# Side-chain edits to a nanobody against a Gemmatimonadaceae abasic site processing protein

The nanobody covers a mixed surface of helices, strands and loops on the abasic site processing protein of a Gemmatimonadaceae bacterium. Several aspartates and arginines lie there alongside aliphatic and aromatic side chains. All structures and outcomes below come from computational prediction of the interface, and none is measured.

Target sequence: MCGRATIIETGESIPDRFSFSERTNSYSIFRPRYNLSPRQDILVIHVDPETARPTLRAMHWNFVPGHLRGADEVARFDREYSTFNARLERASSAPTFRSAWRRQRCLVIVDGIIEWTGAKGSRVPYRIRRPDGAPFAMAGLWDRWQGVDGDPLWSCTVIVGAADEWFGRYHHRMARLLEPEQYERWLDPALTDASAVQALLEEHPYPMETLVADRISPRVNNPGYDAADCITPVAG

Starting nanobody: QVQLVESGGGLVQAEGSLRLSCLVSGDKFYTSSVGWYRQAPGKQREFVARIRIDGSIKYADSVRGRFTISKDNSKKTLYLQMGSLQPEDTAVYYCRLASFLSYWGQGTQVTVSS

The predicted pose of the binder on its target:
């Protein structure tokens, strides 16, 4: 289950690597995160429904359907349901995600995924990253809810499937990472056929074995702890 | 967790000034509407001022021209500069952060003597 992440280099690194996107104020003031958890803000690239252009912004990491009525229902939904992951096996048909599957896909941008490995009670945290530490994209879904004060509120989920052999050493579920060659088609709101969307994720598996895993401090166990020493590699 | 802590309340004479601060800890300050509400004894909590995510500002009619809301993103702090205070402004003032959930501070008392 992808439920912890890092995004360390925020300045020009993200815009340089995703130069097709336009940045927003929520990106410009976004600060590095060393232990990013569900229901916190996470960086996303999506096609903005107002401008029709790929746009980099921060979104709430727990998917909240845009059709919900009123602040009480939205608050209850966000509190009661853990929708920060969408199961690849069901997302295209599940009531919560099926509309977003067809029309509201996104790239969730991180530079590390944190997983706990081992027996219950003795699990060891690892940070899984590219060797160069550069950011990468996880396939996601987003929605927009009209806020009580008239502000739109943006939320997202990460698509998670069965781990391949390499990632399975760390956890049995893995986020579906995308290669740059897939970004344009994945984001395209004109691609609305659910089977074609599914095929896009399946046609080019990300080479997960090119990633590296650092053993890191158990300080990350506390989701309220968010400092640079969270990601310092530790000896086994 | 998002936490809001108000400060700067107190006793002030009519026509006086006071500046309230709200320190926000945790996430969401940059992606939420932030604002001030107040509650006088025996009355319902009422809107005072807010800053939307896009930066636009709204004031209640009763405070327009006398109060100024602002924020400092680097300090994650919301401010309310209150001028020309009247006894009718006496209330507990609450900071609010509005995301999918609303988060509220514990409040700071403002008392305006005649």
């Amino acid at each position: 289950m992808c439920g912890r992440a890092t995004i360390i280099e925020t300045g020009e690194s993200i815009p340089d690597r995703f130069s097709f996107s336009e940045r927003t104020n929520s990106y410009s003031i976004f600060r590095p995160r060393y232990n990013l958890s569900p229901r916190q803000d996470i960086l996303v690239i999506h096609v903005d429904p107002e401008t029709a252009r790929p746009t980099l912004r921060a979104m709430h990491w727990n998917f909240v359907p845009g059709h919900l009525r009123g602040a009480d229902e939205v608050a209850r939904f966000d509190r009661e349901y853990s929708t920060f992951n969408a199961r690849l096996e069901r997302a295209s048909s599940a009531p919560t995600f099926r509309s977003a599957w067809r029309r509201q896909r996104c790239l969730v941008i991180v530079d590390g995924i944190i997983e706990w490995t081992g027996a219950k009670g003795s699990r060891v945290p690892y940070r899984i990253r590219r060797p160069d530490g550069a950011p990468f994209a996880m396939a996601g879904l987003w929605d927009r809810w009209q806020g009580v004060d008239g502000d739109p509120l943006w939320s997202c989920t990460v698509i998670v499937g069965a781990a391949d052999e390499w990632f399975g050493r760390y956890h049995h579920r893995m986020a579906r990472l995308l290669e740059p060659e897939q970004y344009e088609r994945w984001l395209d709101p004109a691609l609305t056929d659910a089977s074609a969307v599914q095929a896009l994720l399946e046609e080019h598996p990300y080479p997960m074995e090119t990633l590296v895993a650092d053993r890191i401090s158990p300080r990350v166990n506390n989701p309220g702890y968010d400092a640079a020493d969270c990601i310092t590699p530790v000896a086994g | 967790q998002v936490q809001l802590v108000e400060s700067g309340g107190g006793l002030v004479q009519a026509e006086g000034s006071l500046r309230l601060s709200c320190l926000v800890s945790g996430d969401k300050f940059y992606t939420s509407s932030v604002g001030w509400y107040r509650q006088a004894p025996g009355k319902q909590r009422e809107f005072v001022a807010r800053i939307r995510i896009d930066g636009s500002i709204k004031y209640a009619d009763s405070v327009r021209g006398r109060f100024t809301i602002s924020k400092d993103n680097s300090k994650k702090t919301l401010y309310l500069q209150m001028g020309s205070l009247q006894p009718e402004d006496t209330a507990v003032y609450y900071c609010r952060l509005a995301s999918f959930l609303s988060y509220w501070g514990q409040g700071t008392q403002v008392t305006v003597s005649s």

Numbering runs sequentially along each chain, not by an antibody scheme. Each trial edits the best design so far, called the template, and is compared with it.

## 1. K28R and I53V

K28R in CDR1 and I53V in CDR2 together underperform in silico by a wide margin. In the template, K28 forms a salt bridge with target D41 and hydrogen bonds to target H60 and the R39 backbone. Binder I53 rests against target D151 and bonds to it through its own backbone. The variant yields no reliable binding pose, so this trial cannot separate the edits.

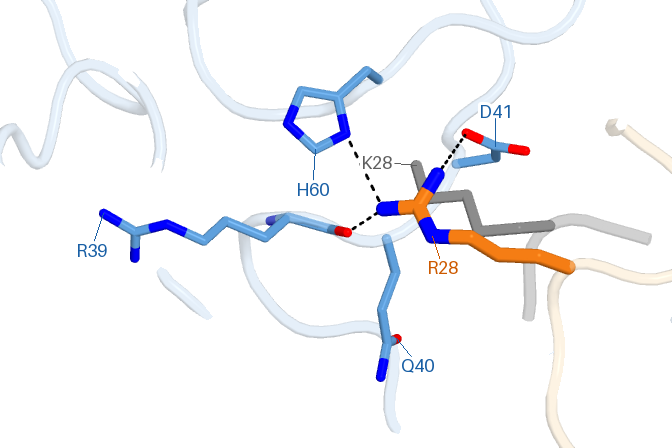
K28R near target R39, Q40, D41 and H60, with the old side chain gray, the new one orange and target residues blue. In every panel, a dashed line is a polar contact in that particular model; the description keeps to bonds found in a majority of the models.

## 2. K28W and Y30F

With K28W and Y30F, both in CDR1, the modelled interaction gets much weaker. Tryptophan cannot reproduce the lysine's salt bridge to target D41, while phenylalanine keeps the ring of Y30, which lies against target I29. That makes K28W the likelier cause, though no dependable pose confirms it.

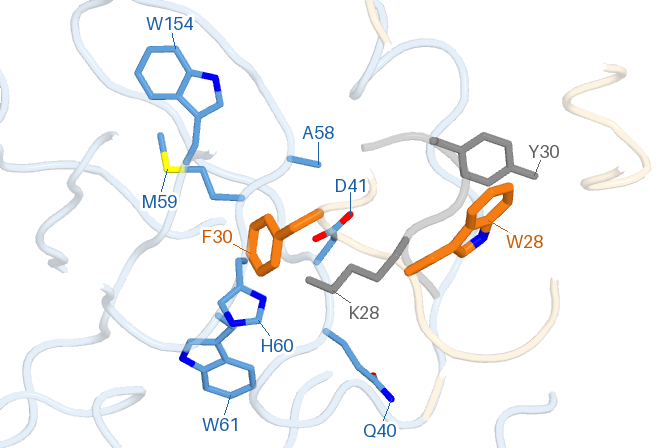
K28W and Y30F laid onto the earlier design's pose, with target residues including Q40, D41, H60 and W154.

## 3. L101V

The CDR3 edit L101V outperforms the template in silico. Leucine and valine both pack against target A75, so the contacts do not explain the gain. The shorter side chain may simply fit this helix surface more comfortably. L101V is carried forward.

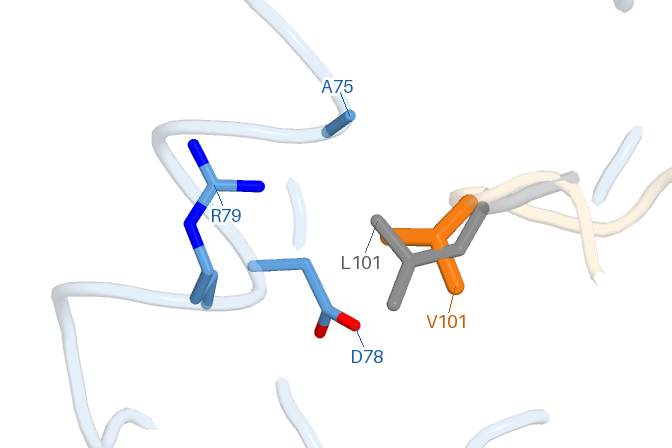
L101V beside target A75, D78 and R79.

## 4. S33Y and R50N

Combining S33Y in CDR1 with R50N in CDR2 makes the modelled interaction far weaker. Both template residues engage target D149, S33 by a hydrogen bond and R50 by a salt bridge. Y33 still bonds to it, but the short, neutral N50 hardly reaches it. The lost charge pair is a plausible cause, although the tyrosine's bulk may contribute.

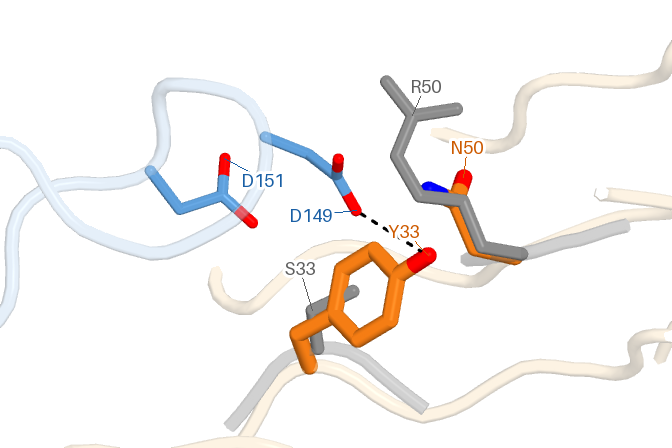
S33Y and R50N with target D149 and D151.

## 5. D27T and R52V

D27T in CDR1, paired with R52V in CDR2, underperforms heavily in silico. Despite their shared charge, binder D27 sits close to target D41, bonding to its backbone and packing against target Q40; T27 touches target R33 instead. V52 keeps the arginine's packing on target D151 but loses its hydrogen bond to the D149 backbone.

Binder S33 and I53 also lose their bonds to D149 and D151, respectively. New links from binder R50 to D151 and from I53 to target N25 apparently do not make up for this rearrangement.

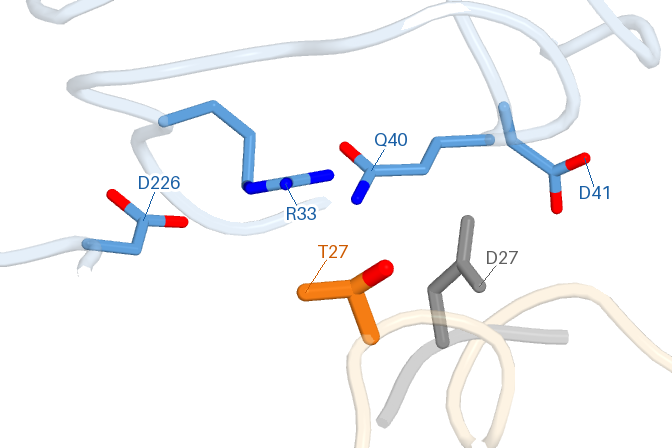
D27T among target R33, Q40, D41 and D226.

## 6. K28S and I53S

The modelled interaction weakens sharply with K28S and I53S, and the complex cannot be placed with confidence. Serine is uncharged and probably too short to bridge target R39, D41 and H60 as K28 does. It also offers less surface than I53 for packing against target D151. Either loss could matter.

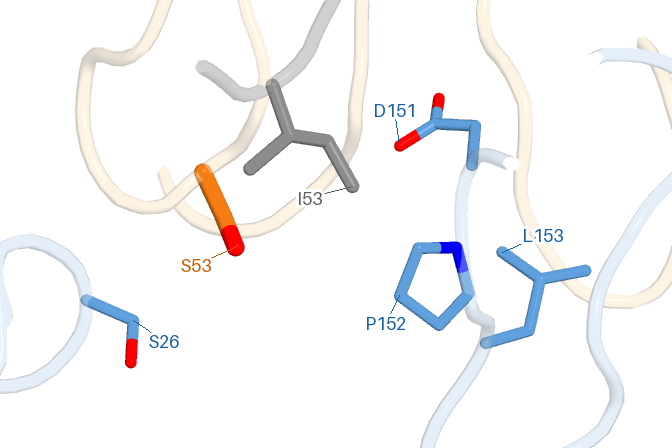
I53S near target S26, D151, P152 and L153.

## 7. Y30V and F100Y

Y30V in CDR1 and F100Y in CDR3 give a design that greatly underperforms in silico. V30 preserves contact with target I29. Binder F100 occupies a largely hydrophobic pocket formed by target H60, V64, V74, D78, L153, W154 and S155. Y100 gains a hydrogen bond to D78 and touches target A75 and W145, but leaves V64, W154 and S155. Binder S33 also loses target D149. The hydroxyl may unseat the ring, though Y30V cannot be excluded as a cause.

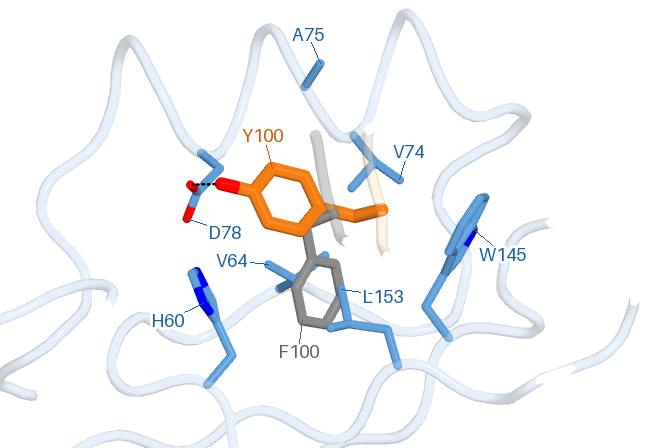
F100Y among target H60, V64, V74, A75, D78, W145 and L153.

## 8. R52Y and F100Y

Pairing R52Y with F100Y leaves the modelled interaction far weaker, with no trustworthy pose. R52Y removes a positive charge beside target D149 and D151, while F100Y again adds a polar group at the pocket. Both Y100 designs fare poorly, which casts suspicion on that edit without isolating it.

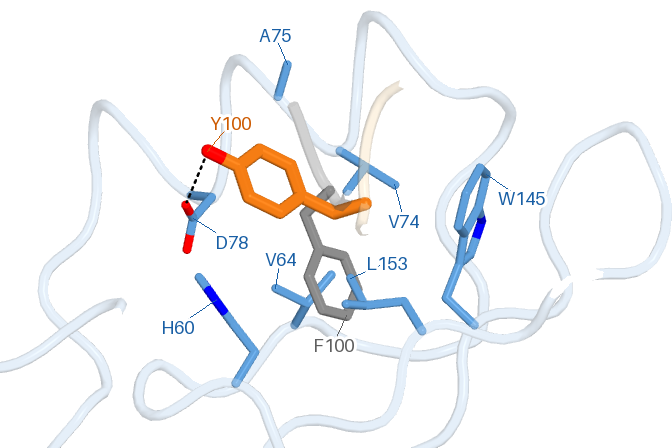
F100Y with target residues including H60, V74, D78 and L153.

## 9. Y30I and S33G

Y30I and S33G, both in CDR1, make the modelled interaction stronger. I30 retains the tyrosine's contact with target I29 and adds one with S26 on the same helix. G33 gives up the serine's hydrogen bond to target D149 and only grazes D151. Binder R50 stops packing against D149 but keeps its salt bridge.

Better helix packing or extra room at position 33 could account for the gain, and the serine's bond appears dispensable here. Both edits join the template.

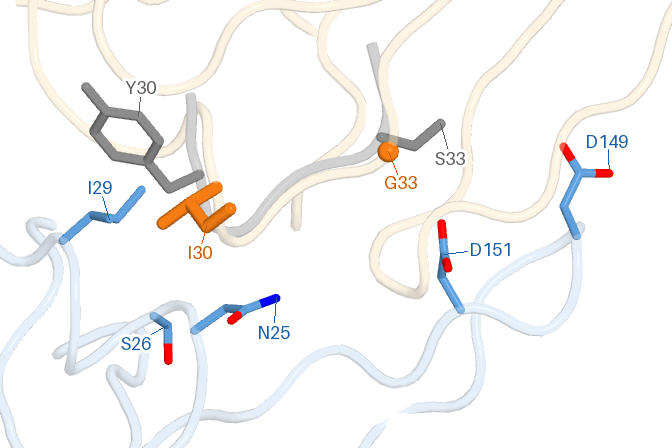
Y30I and S33G with target N25, S26, I29, D149 and D151.

## 10. D54E and S99L

D54E in CDR2 with S99L in CDR3 underperforms in silico. D54 scarcely meets target D151, whereas the longer E54 brings a like charge close to it. L99 packs against target D151 and L153, where serine only brushed L153. Meanwhile, binder F100 gains target A75 but loses V64 and W154, and binder K28 loses its packing on target Q40. Repulsion and a disturbed pocket are both possible explanations.

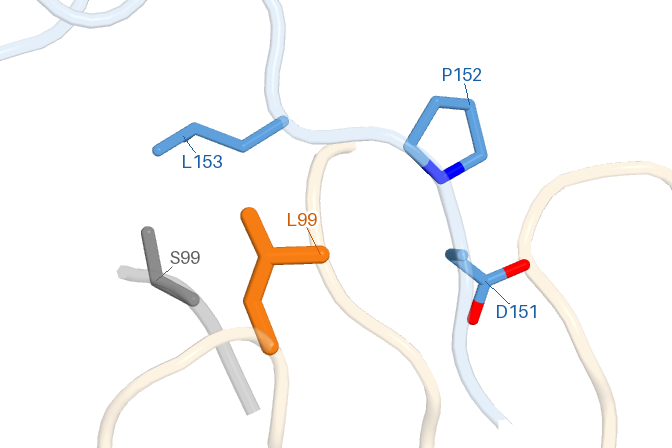
S99L beside target D151, P152 and L153.

## 11. T31V and F100L

With T31V in CDR1 and F100L, the modelled interaction becomes much weaker, and no credible pose emerges. Binder T31 packs against target A58 and D41 and hydrogen-bonds to the latter; valine has a similar shape but no hydroxyl. Leucine at 100 remains hydrophobic but lacks the flat ring. Their separate effects are unresolved here.

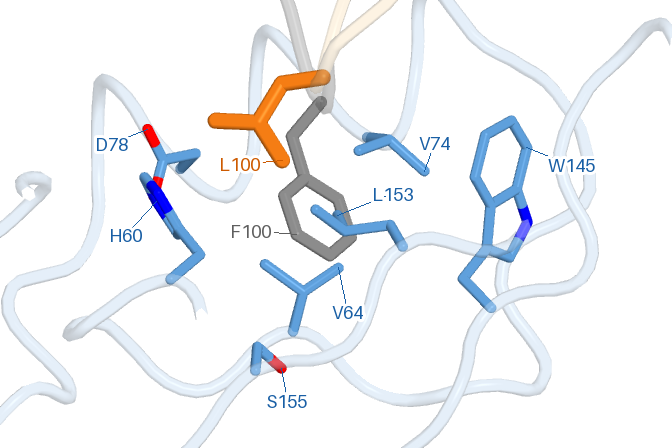
F100L among target H60, V64, V74, D78, W145, L153 and S155.

## 12. F100L

F100L alone underperforms severely in silico. Leucine keeps contact with target H60, D78 and L153 but loses V64, V74, W154 and S155, which suggests that it underfills the pocket. This edit suffices for a large drop, so the previous trial says little about T31V.

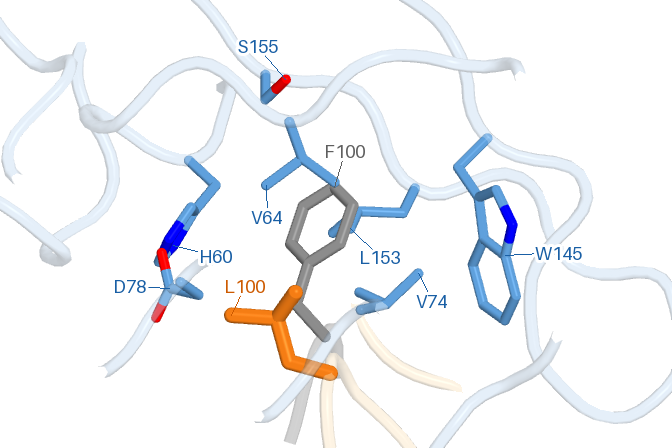
F100L with target residues including H60, V64, V74, D78 and L153.

## 13. S99L

On its own, S99L makes the modelled interaction weaker. Leucine packs against target L153 more fully than serine, but the shifts of trial 10 recur: binder F100 trades target V64 and W154 for A75, and K28 stops packing against target Q40. These changes therefore do not require D54E. Bulk at 99 probably nudges the neighbouring phenylalanine out of position.

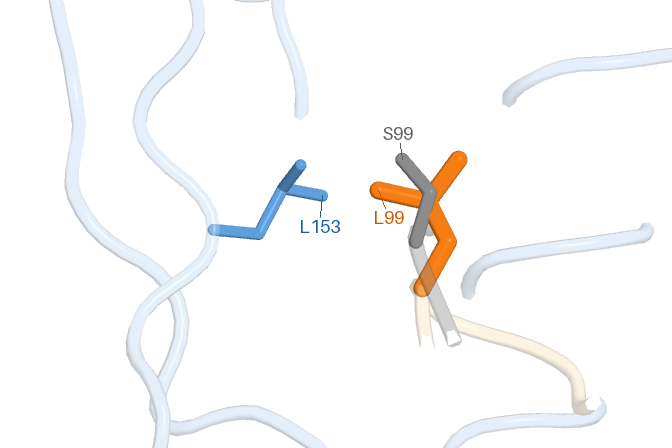
S99L next to target L153.

## 14. I53V

I53V alone leaves the modelled interaction about the same, and the template stays. Valine keeps both the packing and the backbone hydrogen bond with target D151. Binder G33 gains a backbone bond to D151, and binder K58 a salt bridge to target D149, without clear benefit.

This tolerance points to K28R as the main problem in trial 1, although that template differed. Arginine's broader tip may not fit where lysine does.

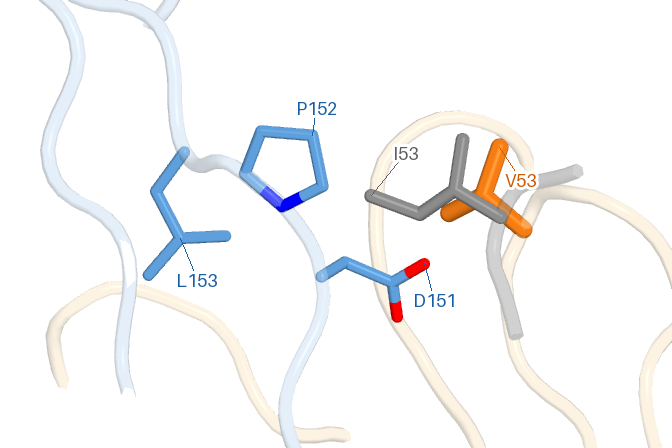
I53V beside target D151, P152 and L153.

## What the target wants from a binder

The best design carries L101V, Y30I and S33G, outperforms the starting nanobody in silico, and has a confidently predicted interface.

Final nanobody: QVQLVESGGGLVQAEGSLRLSCLVSGDKFITSGVGWYRQAPGKQREFVARIRIDGSIKYADSVRGRFTISKDNSKKTLYLQMGSLQPEDTAVYYCRLASFVSYWGQGTQVTVSS

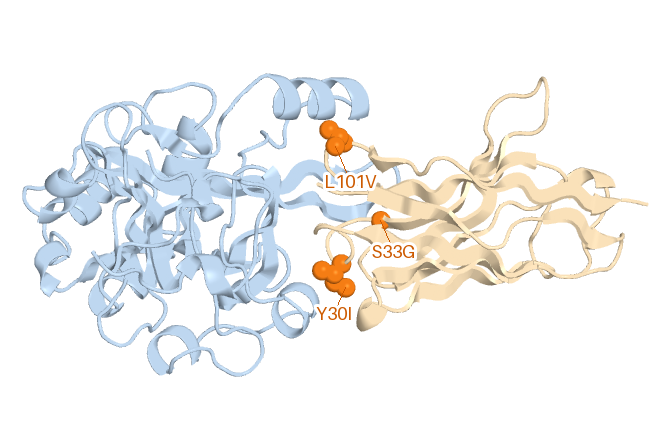
The final complex, with the target pale blue, the binder pale orange and side chains that differ from the start as orange spheres.

The predictions favor phenylalanine at binder position 100, filling the pocket around target V64, V74, L153 and W154, flanked by a small serine at 99 and valine at 101. They also favor lysine at 28, joining target R39, D41 and H60, with D27 and T31 supplying nearby hydrogen bonds. Arginines at 50 and 52 suit the acidic target residues D149 and D151, though the evidence for 27, 28, 31, 50 and 52 comes only from paired edits. Isoleucine at 30, against the target's S26–I29 helix, is favored together with glycine at 33, and position 53 accepts isoleucine or valine.

The clearest edits to avoid are leucine at 99 or 100. With less certainty, the predictions also disfavor tyrosine at 100, replacing K28, and removing positive charge near target D149.